A binder for this site had to engage a largely helical surface where exposed leucines lay among amide, hydroxyl and acidic side chains. The chemical problem was to cover the nonpolar patches without stranding the polar groups between them. The target was a PadR C-terminal domain-containing transcription regulator from Nostocales, and the binder was an antibody Fv. All structures and binding outcomes were predictions, with no experimental measurements behind them.

Target sequence: MVPKKIILAELENHQKAHQKKLSTYHNLEQRYFQNPQELPESGKFQYLTLLNGISYETHWLAWCNQVMELLNQRIEK

Starting design: VH: QITLKESGPTLVKPTQTLTLTCTVSGFSLKYYSVNWIRQPPGKALEWLGVIYYFDYKLYNAAFMSRLTITKDNSKNQVVLTMNNMDPVDTATYYCARGRLGSPRSLADYWGQGTLVTVSS VL: DIQMTQSPSSLSASVGDRVTITCKASQDIFNALAWYQQKPGKAPKLLIYDASTRFTGVPDRFSGSGYGTDFTFTISSLQPEDIATYFCQQLLYLNLTFGQGTKLEIK

Predicted structure:
């Protein structure tokens, strides 16, 4: 059985990478996509791709948070 | 027993800075985001912004220039700071927990709100 | 900003009636829509998210449907405790716009 502390360290490394990617996507949105209705059609498709990326990273991070919260509770026992 | 409670001044003079504190219980700020939303009397709700659990902040464009959201995980507190208050900023201010896995931090549990009046 | 338009702005109905409120987005938001209930002097409560998913503890009489720009919120059999203002929120584009609300009263 892999020790819980090793599993937590790996999850934290993956979590940090996905947090950085999500922050980058939000920064791109705020800088380039504040008025999506005014974008040319190619820009609107780029925006939808960014929104899909935001959704993907958010879902991934939610899973990480659930697992880490559960593992932290068990370690404290 | 997820709870959020807003606290701070109920009366602010024009041009002053508003500081409101949201104290949370029943969930950890290490894993959940928190929104700030306000409601002027008799008017629609306005989303002000969110602080994500990893400290990223996202603000409504109309308020970006005078709005700051910060937090202290160890105190279970999220703080709203809004500069240059005006009578039109009179509203009930709410903090609300962001639902886990929601890309836009859907507000699932709300505090009771605090009325802030801006007048001379 | 995306505009969210609710209809009607106010509504009176009798206990037991089926109540329908609509919300229209100024552009396609897919299913990124939530419905809230706000009783006088109280904080909003989340009822429906992702257009049709009931939040935890929400009674079966509350439902939502729609996709794209046109959304519907339904109370299948109105109860006295359902007196409130109901409003939608879009959750796709920044500023996360709320509708103006529909005030529901009991006759």
């Amino acid at each position: 059985m892999v020790p819980k502390k090793i599993i937590l360290a790996e999850l934290e490394n993956h979590q940090k990478a996905h947090q950085k990617k999500l922050s980058t996507y939000h920064n791109l949105e705020q800088r380039y996509f504040q008025n999506p209705q005014e974008l040319p059609e190619s820009g609107k498709f780029q925006y939808l791709t960014l929104l899909n990326g935001i959704s993907y990273e958010t879902h991934w991070l939610a899973w990480c948070n659930q697992v880490m919260e559960l593992l932290n509770q068990r370690i404290e026992k | 027993q997820i709870t959020l409670k807003e606290s701070g001044p109920t009366l602010v003079k024009p041009t002053q800075t508003l500081t409101l504190t949201c104290t949370v219980s029943g969930f950890s700020l290490k894993y959940y985001s928190v929104n700030w939303i306000r409601q002027p009397p008799g008017k629609a709700l306005e989303w002000l912004g969110v602080i994500y659990y990893f400290d990223y902040k996202l603000y409504n464009a109309a308020f970006m220039s005078r709005l700051t959201i910060t937090k202290d995980n160890s105190k279970n507190q999220v703080v709203l700071t809004m500069n240059n208050m005006d009578p039109v900023d009179t509203a009930t201010y709410y903090c609300a927990r962001g639902r886990l896995g929601s890309p836009r931090s859907l507000a699932d549990y709300w505090g009771q709100g605090t009325l802030v009046t801006v007048s001379s | 900003d995306i505009q969210m338009t609710q209809s009607p702005s106010s509504l009176s109905a009798s206990v037991g009636d089926r109540v329908t409120i609509t919300c229209k987005a100024s552009q396609d938001i897919f299913n990124a829509l939530a419905w809230y209930q706000q009783k006088p002097g109280k904080a909003p409560k989340l009822l429906i998210y992702d257009a049709s998913t009931r939040f935890t503890g929400v009674p079966d009489r509350f439902s939502g449907s729609g996709y794209g720009t046109d959304f519907t919120f339904t109370i299948s059999s109105l109860q006295p405790e359902d007196i409130a203002t109901y409003f939608c929120q879009q959750l796709l584009y920044l500023n996360l716009t709320f509708g103006q609300g529909t005030k529901l009263e009991i006759k």

Residues were numbered sequentially along each chain, not by an antibody scheme. Each variant was built on and compared with the incumbent, the best design so far.

## Variant 1

The replacements were Y to L at VH position 52 and L to P at VL position 94, where the original residues lay against target H26 and E29, respectively. The predicted result was improved binding, and both were carried forward.

VL P94 retained E29, while VH L52 only grazed H26 and VH L58 moved from target Q30 to H26. Proline may have stiffened its loop, but neither replacement was tested alone.

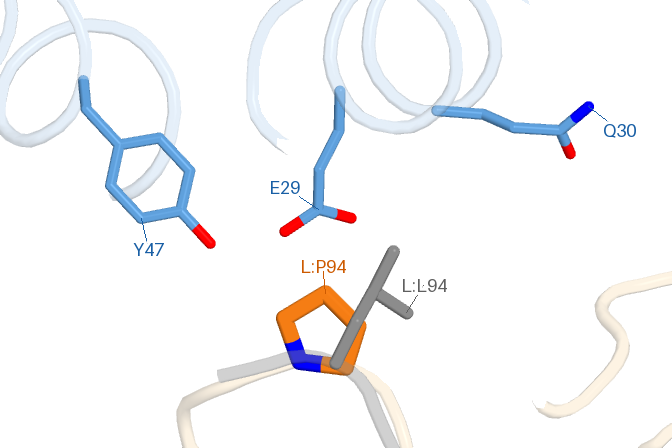
L to P at VL position 94 near target E29, Q30 and Y47, with the old side chain gray, the new one orange and target residues blue. These views use one predicted model apiece and draw its polar contacts as dashes; the description keeps to bonds found in a majority of the models.

## Variant 2

S to D at VH position 33 accompanied Y to F at VH position 53. S33 had no stable contact, and Y53 rested on target N65. Relative to the incumbent, the pair strengthened the predicted association and was retained.

D33 also lacked a stable contact, whereas F53 reached target Q15, Q19 and L61 as well as N65. Losing the hydroxyl plausibly let the ring settle against the leucine, although D33 could have contributed indirectly.

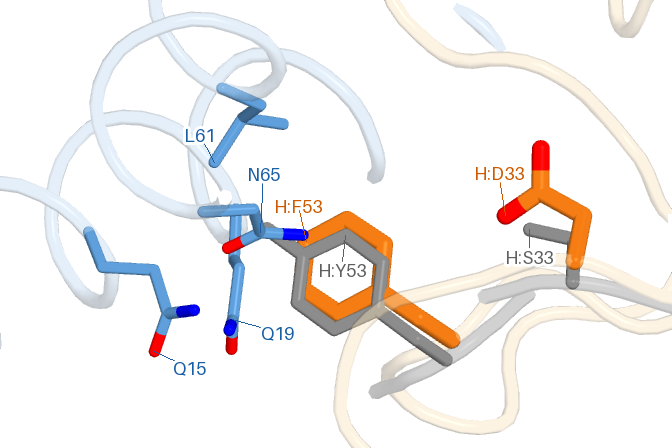
Y to F at VH position 53 and S to D at VH position 33, with target Q15, Q19, L61 and N65.

## Variant 3

L to Q at VH position 58 altered a residue that lay against target H26. Predicted binding was diminished in this mutant, so leucine stayed.

Q58 formed a hydrogen bond to H26, which probably did not repay the lost nonpolar contact and the cost of desolvating an amide.

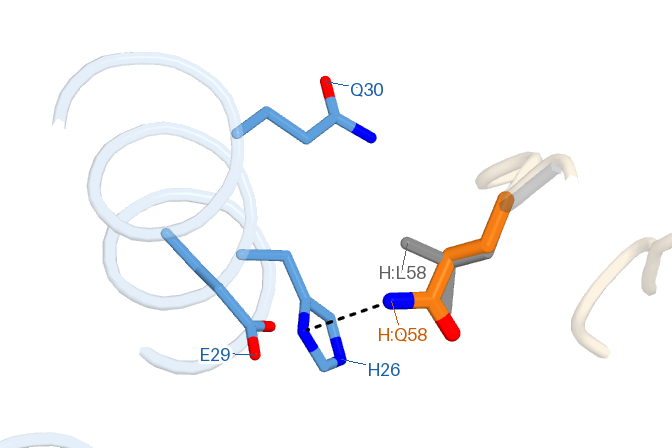
L to Q at VH position 58, with target H26, E29 and Q30.

## Variant 4

F to S at VH position 54 removed a ring that covered target Q19 and L22. Grafting it onto the incumbent greatly loosened the modelled grip.

S54 only brushed target L22 and H26, and the binder shifted. Despite new contacts elsewhere, VH Y31 lost target M68 and its hydrogen bonds to N65 and N72. The phenyl ring therefore appeared to help position the neighbouring loop.

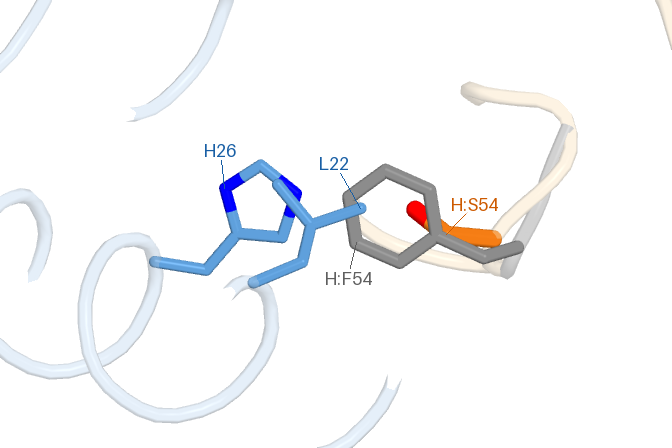
F to S at VH position 54 near target L22 and H26, with the old binder overlaid on the new pose.

## Variant 5

In VH, L to T at position 100 was paired with S to G at position 102. L100 had contacted target A62 and N65, and S102 had skimmed T58. Binding was expected to be on par with that of the incumbent, which was kept.

T100 met target T58 and H59, G102 grazed S55 and T58, and VH P103 settled against I54. The new contacts may have offset those lost.

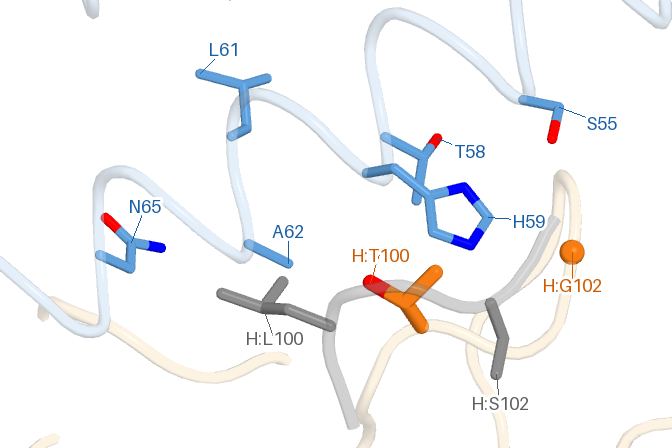
L to T at VH position 100 and S to G at VH position 102, with target S55, T58, H59, A62 and N65.

## Variant 6

P to Y at VH position 103 was combined with L to M at VL position 92. The proline had lightly touched target I54, S55 and T58, and the leucine had rested on L51. The variant showed essentially unchanged predicted binding and was not adopted.

Y103 lay against target S55, which also gained a hydrogen bond with the VH S102 backbone, and M92 preserved the L51 contact. Both positions seemed to allow some variation in shape.

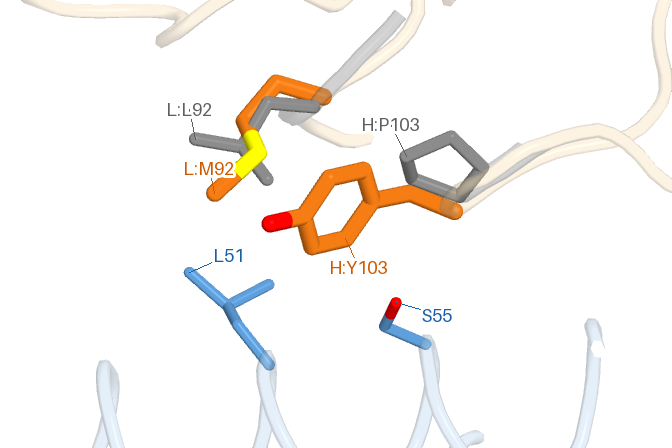
P to Y at VH position 103 and L to M at VL position 92, with target L51 and S55.

## Variant 7

The VH replacements were Y to N at position 31 and F to E at position 53. Y31 had contacted target N65, M68, E69 and N72, and F53 had covered Q15, Q19, L61 and N65. The computed result was a sharp deterioration in binding.

No reliable pose emerged, so new contacts could not be assigned. Removing two rings and introducing a charge near target L61 were plausible but inseparable causes.

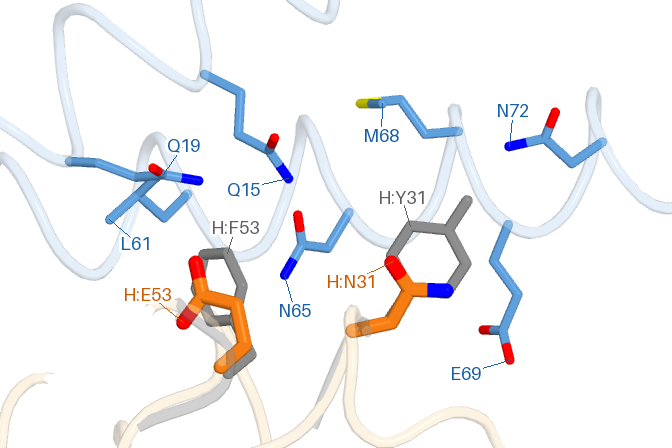
Y to N at VH position 31 and F to E at VH position 53, overlaid on the earlier pose near target Q19, L61, N65 and N72.

## Variant 8

Y to G at VH position 56 removed a side chain that lay across target S23, H26 and N27; the tyrosine had hydrogen-bonded to both the side chain and backbone of N27. Relative to the incumbent, this greatly weakened the predicted association.

G56 made no lasting contact. Glycine could supply none of the tyrosine's packing and may also have made the loop more flexible.

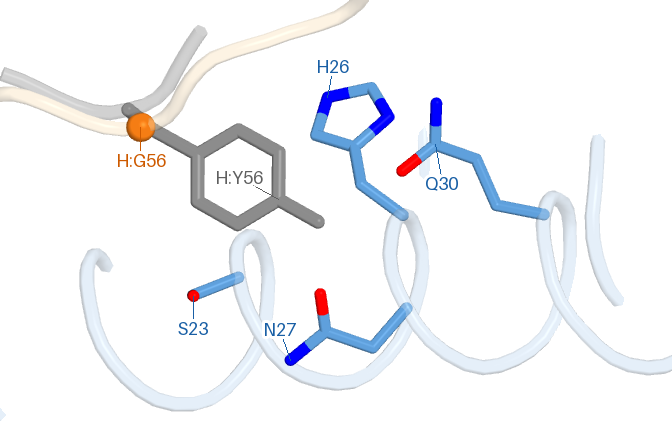
Y to G at VH position 56, with target S23, H26, N27 and Q30.

## Variant 9

Y to A at VH position 32 replaced a hydrogen-bond partner of target E69. Predicted binding was severely diminished in this mutant.

The binder could not be placed with confidence. One hydrogen bond seemed too little to explain this, so the ring may also have supported the loop's shape.

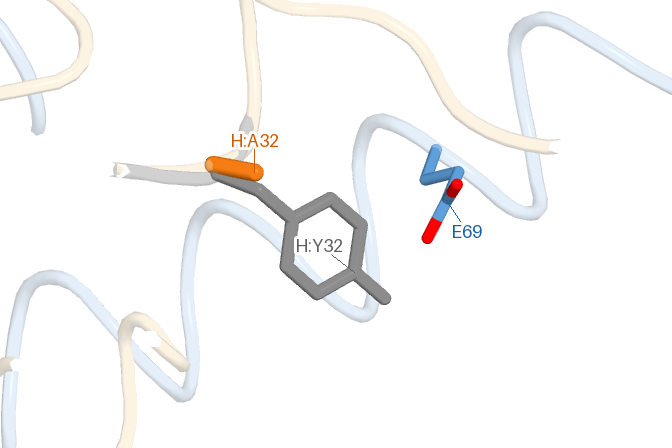
Y to A at VH position 32, overlaid on the earlier pose near target E69.

## Variant 10

F to Y at VH position 53 came with L to E at VH position 100. F53 had touched target Q15, Q19, L61 and N65, and L100 had touched A62 and N65. Grafting the pair onto the incumbent loosened its predicted grip drastically.

No dependable pose was obtained. Because earlier designs had accommodated Y53, suspicion fell on placing a carboxylate near target A62, though that replacement was not isolated.

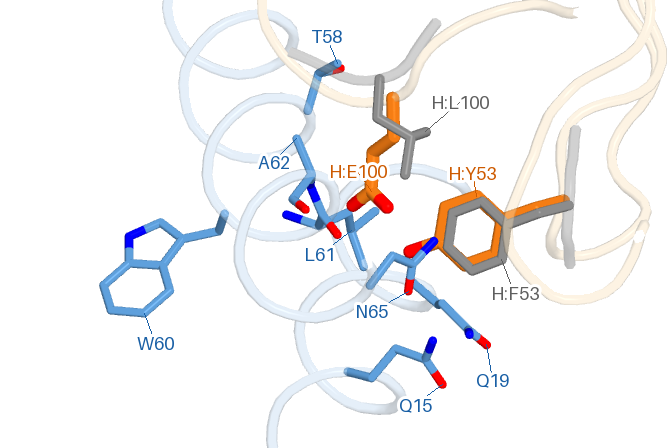
F to Y at VH position 53 and L to E at VH position 100, overlaid on the earlier pose near target Q19, L61, A62 and N65.

## Variant 11

In VH, F to S at position 54 was joined by S to T at position 102. F54 had covered target Q19 and L22, while S102 had grazed T58. Binding was expected to be far weaker than the incumbent's.

S54 skimmed target L22 and H26, and T102 brushed S55. The pose shifted and VH Y31 lost the same contacts as in variant 4, suggesting that threonine did not compensate for the missing ring.

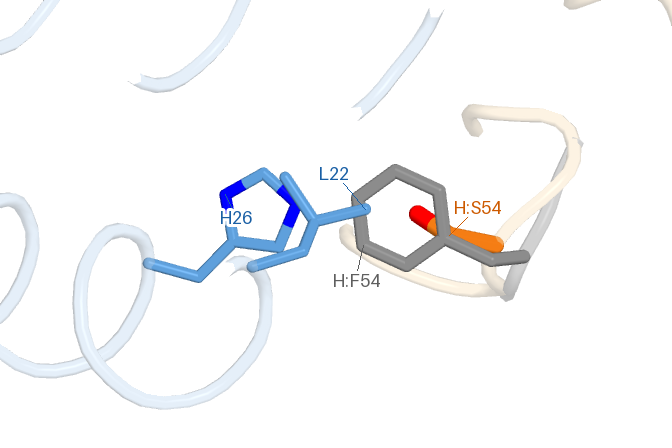
F to S at VH position 54, with target L22 and H26 and the old binder superimposed on the new pose.

## Variant 12

The replacements were Y to S at VH position 31 and Y to T at VH position 56. Y31 had engaged target N65, M68, E69 and N72, and Y56 had engaged S23, H26 and N27. The variant showed greatly reduced predicted binding.

S31 scarcely reached N65, T56 formed a hydrogen bond to S23, and VH F53 lost target Q15 and Q19. Small hydroxyl-bearing residues apparently lacked the reach and surface of the tyrosines.

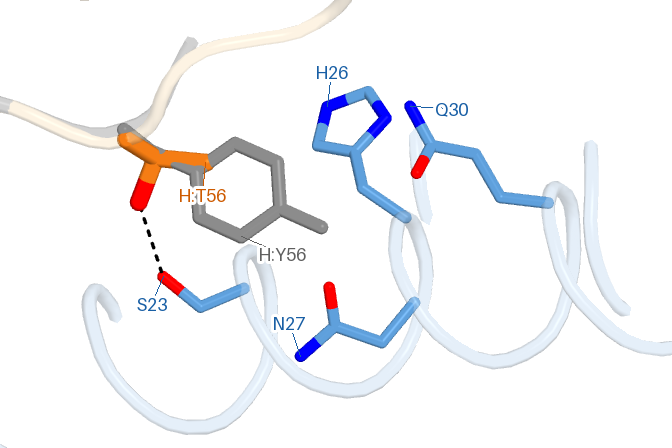
Y to T at VH position 56, with target S23, H26, N27 and Q30.

## Variant 13

Y to N at VH position 31 was paired with R to Y at VH position 104. Y31 had lain along the target helix from N65 to N72, and R104 had formed a salt bridge with target E29. The prediction was that binding deteriorated steeply.

The pose was too uncertain to interpret. Tyrosine could not preserve the charge pair, but the cost of that loss could not be separated from the removal of Y31.

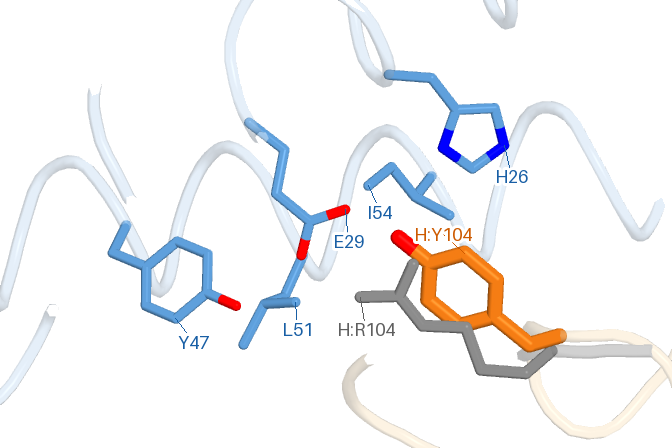
R to Y at VH position 104, overlaid on the earlier pose near target H26, E29 and Y47.

## Variant 14

F to H at VH position 54 exchanged the ring on target Q19 and L22 for a smaller, polar one. Relative to the incumbent, it weakened the modelled association, though less than serine had.

H54 contacted target L22 and L61 and hydrogen-bonded to H26, but the binder shifted and VH Y31 again lost its hydrogen bonds. Histidine seemed to replace only part of the phenyl ring's nonpolar surface.

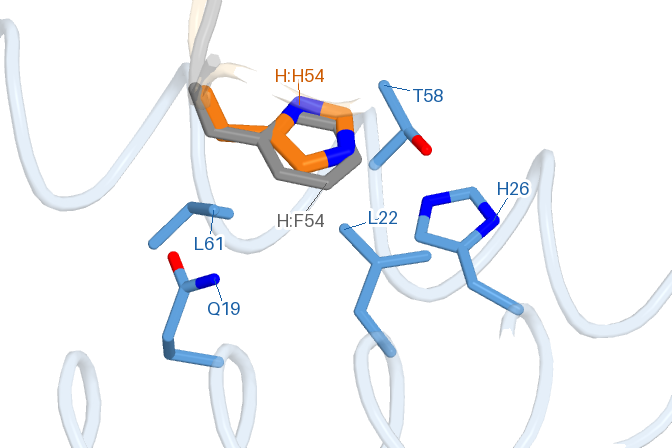
F to H at VH position 54 near target Q19, L22, H26 and L61, with the old binder overlaid on the new pose.

## Variant 15

R to K at VH position 99 changed a residue with no stable target contact. Predicted binding was enhanced in this mutant, which became the incumbent.

K99 likewise made no stable contact, while neighbouring VH L100 traded target N65 for Q66. The contacts did not explain the gain; an adjustment of the loop was one possibility.

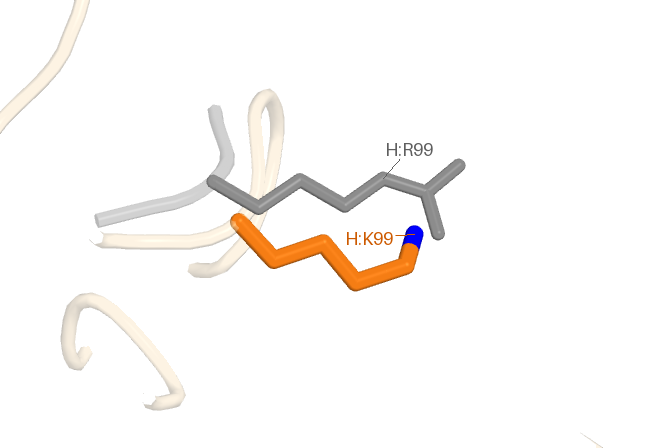
R to K at VH position 99, with no target residue near enough to be drawn.

## Final design and site preferences

Variant 15 was the best overall, with far better predicted binding than the start. It carried VH D33, L52, F53 and K99, together with VL P94.

Final design: VH: QITLKESGPTLVKPTQTLTLTCTVSGFSLKYYDVNWIRQPPGKALEWLGVILFFDYKLYNAAFMSRLTITKDNSKNQVVLTMNNMDPVDTATYYCARGKLGSPRSLADYWGQGTLVTVSS VL: DIQMTQSPSSLSASVGDRVTITCKASQDIFNALAWYQQKPGKAPKLLIYDASTRFTGVPDRFSGSGYGTDFTFTISSLQPEDIATYFCQQLLYPNLTFGQGTKLEIK

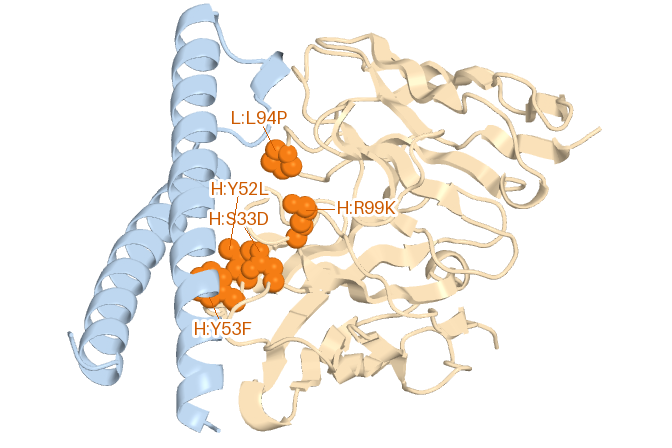
The final complex, with the target pale blue, the binder pale orange and side chains that differ from the start as orange spheres.

The predictions favored an interface built on VH aromatics. Phenylalanine suited positions 53 and 54, beside target L61 and L22, while tyrosine suited positions 31 and 56, where packing was combined with hydrogen bonds to target asparagines. Tyrosine was also preferred at VH position 32, leucine at 58 and lysine over arginine at 99. VH R104 paired with target E29, and VL F30, L92 and Y93 covered target L48, L51 and Y47, although their individual contributions were not established.

Some variation was tolerated at VH positions 100, 102 and 103 and VL position 92. The predictions argued against shrinking the VH aromatics at 31, 32, 54 and 56, against trading nonpolar contact at 54 or 58 for a hydrogen bond and, on evidence from paired replacements only, against glutamate at VH position 53 or 100.